# Side-chain chemistry of a minibinder against a DUF192 domain

This site asks a binder to satisfy exposed backbone groups, cover aromatic and aliphatic side chains, and accommodate charges of both signs. It belongs to a DUF192 domain-containing protein from the Bacteroidota/Chlorobiota group. All structures and binding outcomes described here were computed rather than measured.

Target sequence: MRTNKIKLILIPFFILGIFSGSCQKNPDEIKIDTGNNKESSKIQFKKQGEVYFQDSAKKLIKKIDVEIAETDETRHLGLMYRENMQEDQGMLFIFPVEEYQSFYMKNTIMPLDIMFVNSKKQIVKIHKNTTPYSEKSLPSFNPAVYVVEVNAGFSDKFGIKEGSYIDWRRN

Starting 70-residue minibinder: MFFHYVTVSKLFRKAKQSPKLSDEVKEELRSFSIEEQFEFVDDFMVWAAENKVSDKDKSKGFVEFVKELA

In silico complex, binder last:
Amino acid sequence: MRTNKIKLILIPFFILGIFSGSCQKNPDEIKIDTGNNKESSKIQFKKQGEVYFQDSAKKLIKKIDVEIAETDETRHLGLMYRENMQEDQGMLFIFPVEEYQSFYMKNTIMPLDIMFVNSKKQIVKIHKNTTPYSEKSLPSFNPAVYVVEVNAGFSDKFGIKEGSYIDWRRN
Amino acid sequence: MFFHYVTVSKLFRKAKQSPKLSDEVKEELRSFSIEEQFEFVDDFMVWAAENKVSDKDKSKGFVEFVKELA
Repeated sequence: MRTNKIKLILIPFFILGIFSGSCQKNPDEIKIDTGNNKESSKIQFKKQGEVYFQDSAKKLIKKIDVEIAETDETRHLGLMYRENMQEDQGMLFIFPVEEYQSFYMKNTIMPLDIMFVNSKKQIVKIHKNTTPYSEKSLPSFNPAVYVVEVNAGFSDKFGIKEGSYIDWRRN
Repeated sequence: MFFHYVTVSKLFRKAKQSPKLSDEVKEELRSFSIEEQFEFVDDFMVWAAENKVSDKDKSKGFVEFVKELA
């Protein structure tokens, strides 16, 4: 027995040839869902620690202030519903075990750069300029034990790349 | 759906240990590459939203999703 994948979901085959040849809008782009804007939380950023971004030789590039999401509840909430965040602010997620993660931008208004970090504190994957409200997965592709979320464009502006390092501390 | 994240390997680990799935289904799950696991979880997330699976029930919901496909 080789590979009996549970295939119907992985390979949906409805090939009929012509398919409403007129209406074939299947935007790869994610449609922005605006039906969810019911309460802009007045939650102010609350610094709980700092993250230090470092190049591949561990030289300091940039420091930011972070909130720390380290409980099930805070990690699942993340930065959802937040309307803004300063360039030098972000969120550090801490997981109990280094594992493969998939993140999503659902209910997330701010465009983000999302960085997955392994137990050696090395950035293994960056999803840049994520689309607000998107339900497309943002996989880590490598095991990660930390995640750092910052404003979109941060990585490019400060030269943060896969292979860069972080260090972090609590207040 | 309001899941900000899922831990993919945890979902698969829990499913492979579940008494609700046959050994044949569990063996098929073991054959998934990591890319296939991510794609399968994406399908699960769509199903979970339609079935109103809560955040705390993700692992249980994932087992039900697999069971319905088997």

Each variant was made from the current lead, the best design up to that point, and compared with it. Residues belong to the binder unless marked as the target's.

## The binder strand and its surroundings

The first variant combined Y5L and S31E. Y5, on the binder's strand, hydrogen-bonded to target R75 and lay against target R75, H76, F95 and F103, while S31 in helix 2 had no stable contact. Owing to these substitutions, the complex was predicted to weaken. No reliable pose emerged, but leucine may have filled the tyrosine's site poorly.

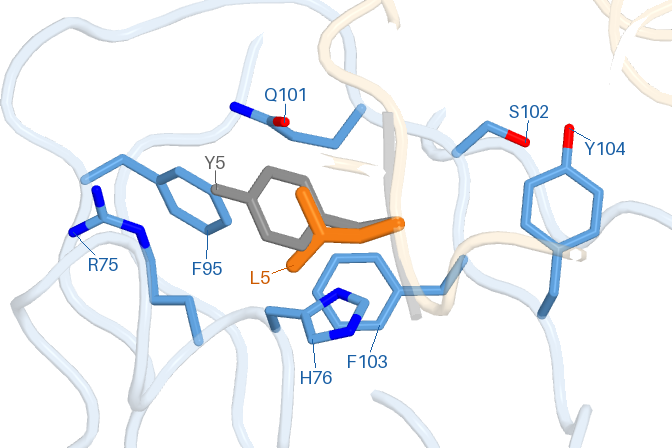
Y5L near target R75, H76, F95 and F103, with the old side chain gray, the new one orange and target residues blue. Throughout, dashed lines are the polar contacts of just the one model drawn; some don't hold up in repeat predictions, and the text doesn't count them.

Y5F was paired with D42F, which replaced a helix 3 aspartate hydrogen-bonded to target S137. With this pair, the binder was modelled as binding far more loosely and could not be placed with confidence. Phenylalanine preserves the ring at position 5, so the missing hydroxyl, the missing carboxylate or both may have mattered.

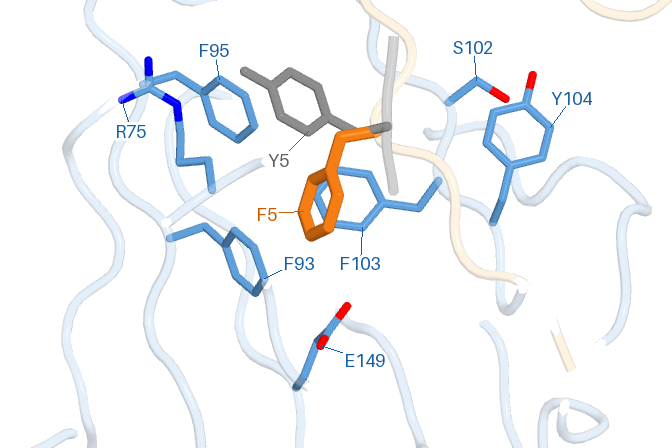
Y5F, laid onto the earlier design's pose, near target R75, F95 and F103.

Y5M came with S9I, replacing a helix 1 serine that hydrogen-bonded to target E99 and the backbone of target Y100. The predicted complex was far looser than with the current lead, and its pose was uncertain. Lost side-chain hydrogen bonds could explain all the Y5 variants, although none isolated that position. The starting design remained the lead.

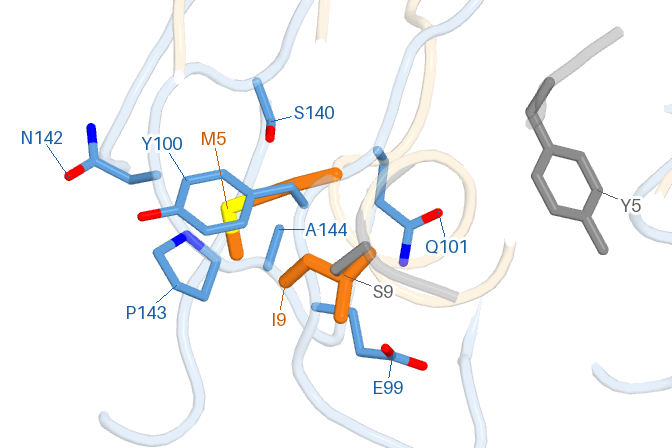
The Y5M and S9I variant, laid onto the earlier design's pose, with target E99, Y100 and Q101.

## Around target H76

D55F replaced a loop aspartate that touched and hydrogen-bonded to target H76. This variant was predicted to leave the binder far better able to bind, and it became the current lead. F55 rested against target E73 and H76, and the pose shifted. F2 gained contact with target K106 and K58 with target H76, while M1 left target K106 and S9 lost its hydrogen bond to target Y100. A ring probably covered this helical surface better than a small carboxylate near acidic residues.

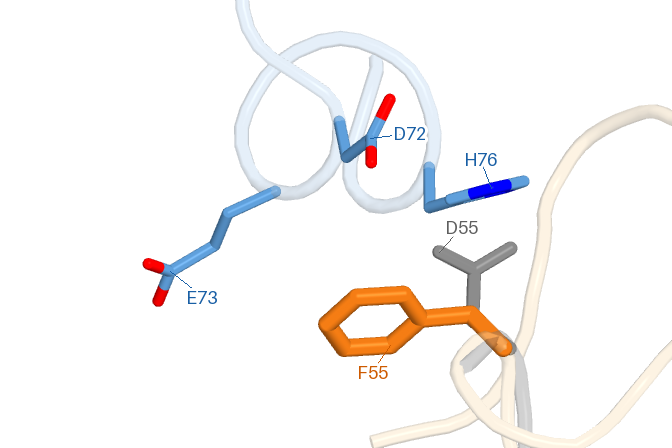
D55F beside target D72, E73 and H76, with the old binder laid onto the new pose.

H4R and K58R were introduced together. Loop residue H4 contacted target H76, M80, F93 and F103, with hydrogen bonds to target E149 and the backbone of target H76 and Y104. K58 in helix 4 hydrogen-bonded to target H76. Against the current lead, the pair was predicted to give a better binder and was carried forward. R4 kept the bonds to target Y104 and formed a salt bridge with target E149, R58 formed one with target D72, and F55 lost contact with target E73. Charge pairing plausibly helped, though neither arginine was tested alone.

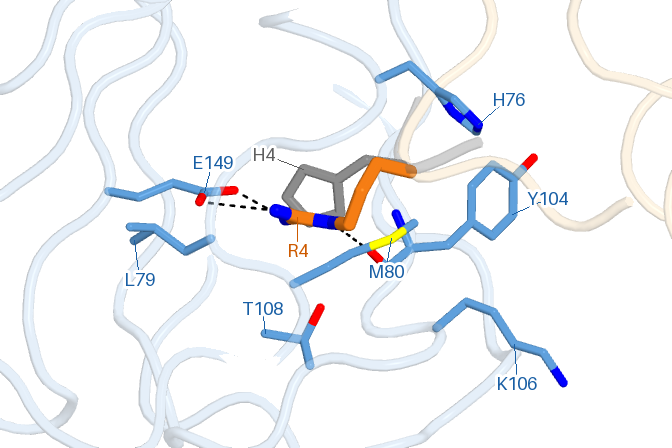
H4R among target H76, M80, Y104 and E149.

## The target's N-terminal segment and H76 helix

E28D and R30K altered helix 2, where E28 touched target K5 and I6 and hydrogen-bonded to their backbone, and R30 had no lasting partner. With both made, predicted binding was comparable, and the lead was kept. The shorter D28 touched only target K5 and K30 remained free, suggesting that those hydrogen bonds contributed little.

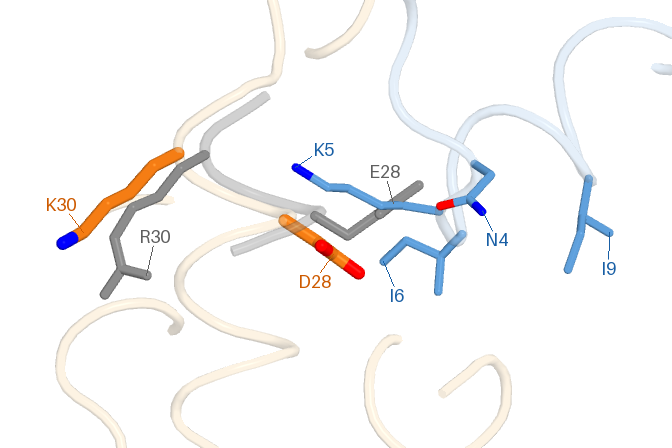
The E28D and R30K variant with target N4, K5 and I6.

F55D restored the original aspartate where the ring now lay against target D72 and H76. Owing to this reversal, the modelled complex weakened, so F55 was retained. D55 had no stable contact, and the salt bridge from R58 to target D72 disappeared, although F3, R4 and Y5 gained contacts with target H76. Repulsion by target D72 may have compounded the loss of ring packing.

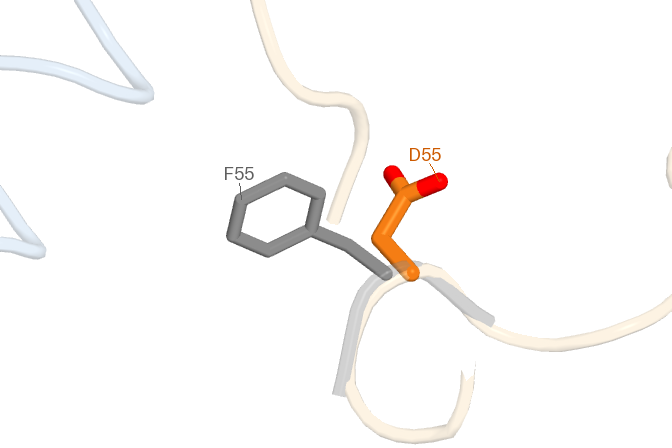
F55D, with the old binder laid onto the new pose and no target residue close enough to draw.

E28D was next combined with F32M, replacing a loop ring that lay against target I6 and I9. As for this pair, the binder was predicted to bind much like the current lead, which stayed in place. D28 touched target I6, and M32 only grazed it. Close packing here appeared dispensable.

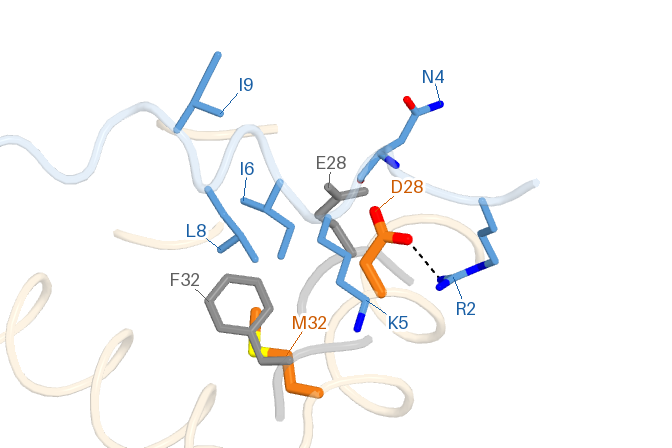
The E28D and F32M variant with target K5, I6 and I9.

D43Q removed a charge from a helix 3 residue that just brushed target F13. The complex bearing it was predicted to differ little from the lead's, and it was not adopted. Q43, F40 and F65 gained contact with target I9, and L69 with target I6. The contacts did not explain why this added packing brought no benefit.

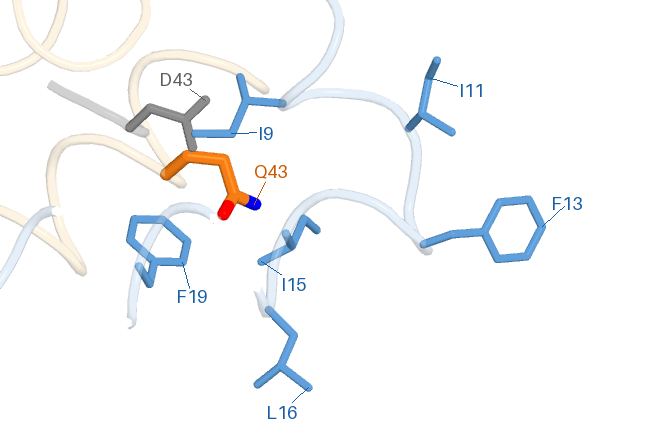
D43Q near target I9 and F13.

E39A shortened a helix 3 glutamate without a stable target contact. This variant was expected to leave the binder about as able to bind, and the lead stood. A39 grazed target L10, the F2 backbone hydrogen-bonded to target H76, and L69 reached target I6. Position 39 was probably too peripheral to matter.

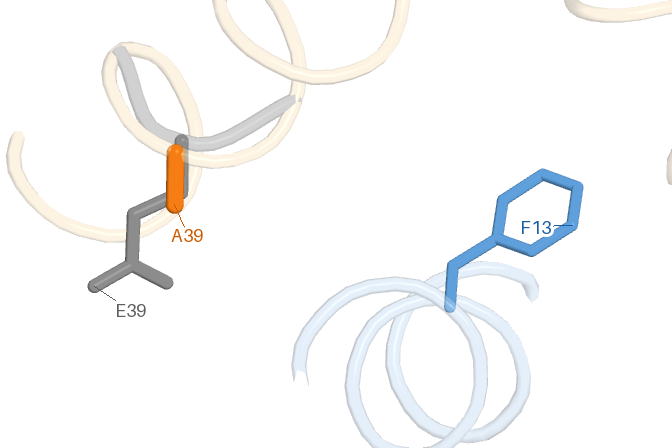
E39A with target F13.

## The binder's N-terminal region and flanking helices

F2Y added a hydroxyl to a loop ring resting on target K106. Against the current lead, it was predicted to leave binding essentially unchanged and was not kept. Y2 lay against target E135 instead, perhaps exchanging one modest contact for another.

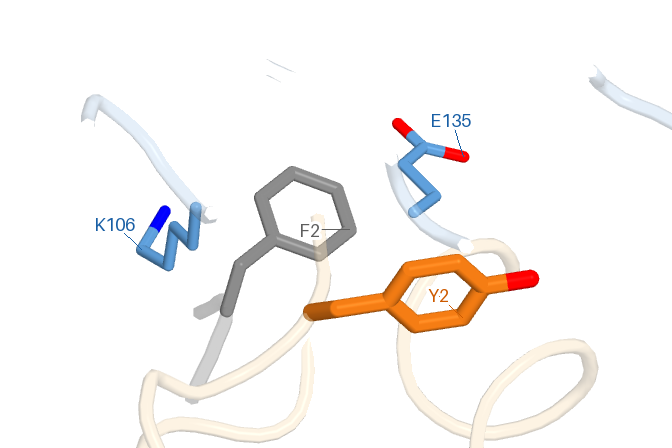
F2Y with target K106 and E135.

F2P replaced the same ring, while E28D again shortened the glutamate bonded to target K5 and I6. With these substitutions made, binding was predicted to be better, and both entered the lead. The P2 backbone hydrogen-bonded to target K106, and D28 had no stable contact. M1 also settled against target Y104 and E135, and R4 against target K106. Proline may have stiffened the terminus in a useful shape. That would fit the earlier neutral variants containing E28D, but F2P was never isolated.

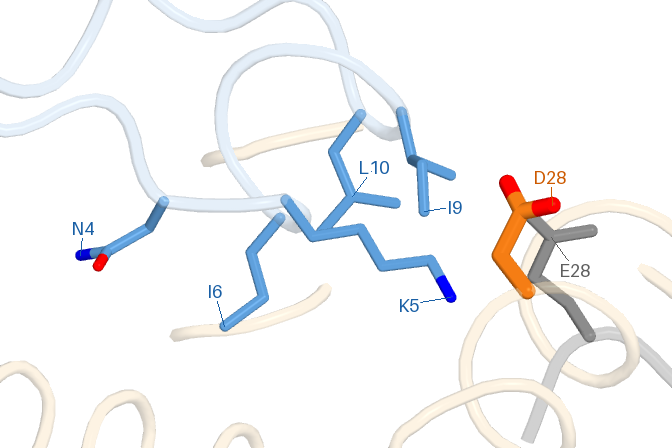
E28D with target N4, K5 and I6.

S9N enlarged the serine that now touched target E99 and hydrogen-bonded to the backbone of target Y100. Following this substitution, the computed complex held about as before, and serine was retained. N9 kept both interactions and also leaned on target Y100, suggesting that either small polar side chain could serve.

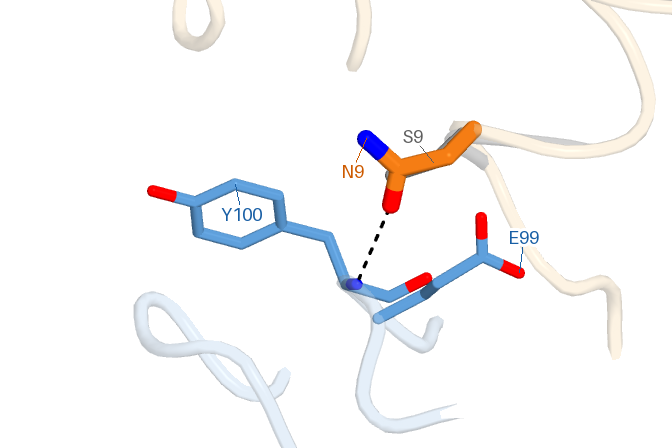
S9N beside target E99 and Y100.

E39N changed the unengaged helix 3 glutamate, and L69F changed a helix 4 leucine touching target L10. For this pair, modelled binding resembled that of the current lead, which was kept. N39 found no partner and F69 touched target I9 instead, probably an even exchange of hydrophobic contacts.

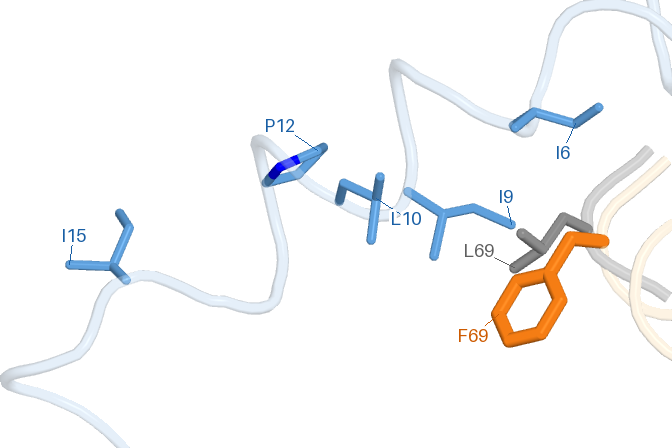
L69F near target I6, I9 and L10.

M1D and R4H replaced the methionine lying against target Y104 and E135 and the arginine paired with target E149. The complex bearing both was predicted to be far looser, and the lead was unchanged. D1 had no stable contact, and P2 lost its backbone bond to target K106. H4 kept the bonds to target Y104 and touched target H76, F93 and F103, but offered target E149 only a hydrogen bond. Lost methionine packing, an acid near target E135 and the missing salt bridge could each have contributed.

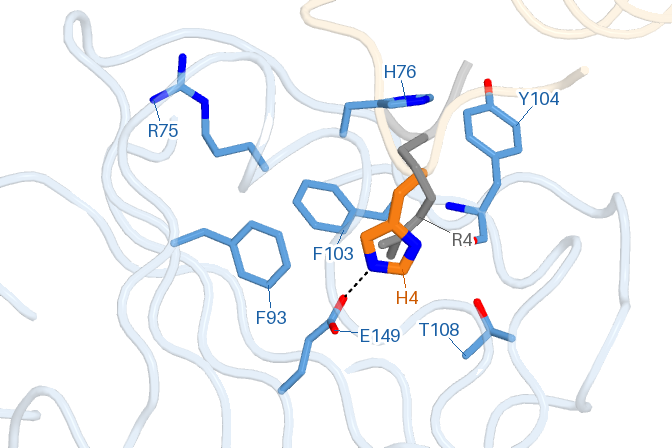
R4H among target H76, F93, F103, Y104 and E149.

## Packing at target I6 and Y100

F32W enlarged the loop ring touching target I6. This variant was predicted to leave the binder about equally able to bind and was not adopted. W32 touched the same residue, so the larger ring apparently added little.

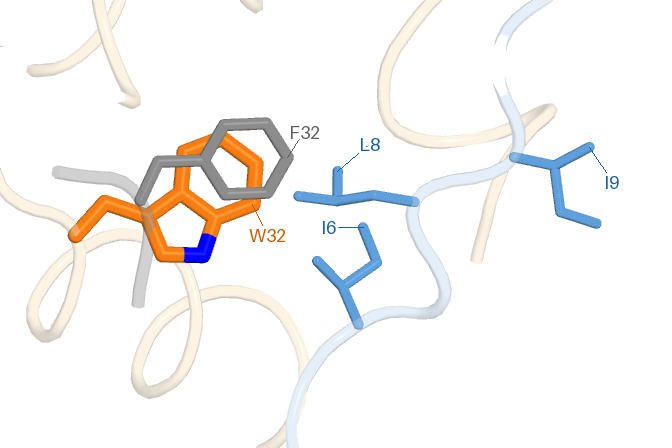
F32W near target I6, L8 and I9.

I34M and V46K altered helix 3, where I34 lay against target Y100 and V46 had no lasting contact. Against the current lead, the pair was predicted to give a similar binder and was not kept. M34 still touched target Y100 while K46 stayed unengaged, suggesting that either hydrophobic side chain suited position 34.

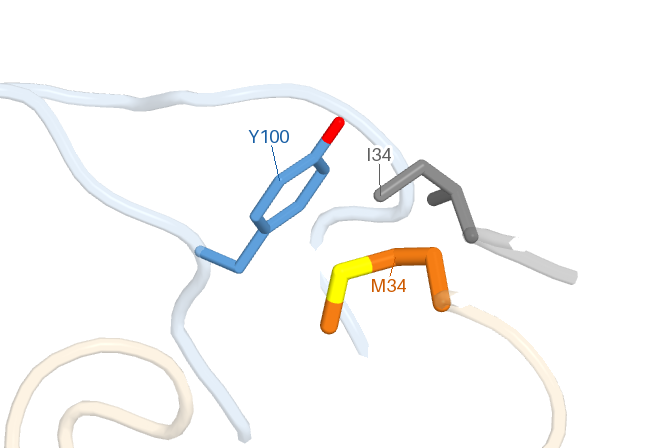
The I34M and V46K variant with target Y100.

## The whole interface

The best design carried F2P, H4R, E28D, D55F and K58R. It was predicted to bind far better than the start, with a confidently modelled interface.

Final sequence: MPFRYVTVSKLFRKAKQSPKLSDEVKEDLRSFSIEEQFEFVDDFMVWAAENKVSFKDRSKGFVEFVKELA

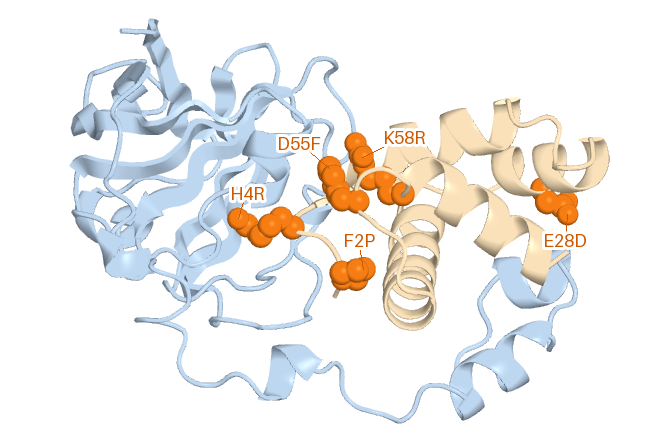
The final complex, with the target pale blue, the binder pale orange and side chains that differ from the start as orange spheres.

The predictions favored a binder whose R4, V6 and V8 pair backbone to backbone with target Y104, S102 and Y100. Polar T7, S9, R13 and D42 and hydrophobic I34, F38 and M45 surrounded this pairing, though several were never varied. The clearest side-chain preference was for phenylalanine over aspartate at position 55, against target H76. Arginines at positions 4 and 58, facing target E149 and D72, were favored as a pair. Proline at position 2 was favored alongside E28D, with M1 packed against target Y104.

The predictions argued against aspartate at position 55 and against combining an acidic position 1 with histidine at position 4. They also disfavored replacing Y5, especially while making S9 or D42 hydrophobic, although these effects were never separated. Adjusting the packing on the target's N-terminal segment made little computed difference, so the preferred design preserves the hydrogen bonds around its strand, covers target H76 with a ring and pairs the nearby target acids with arginine.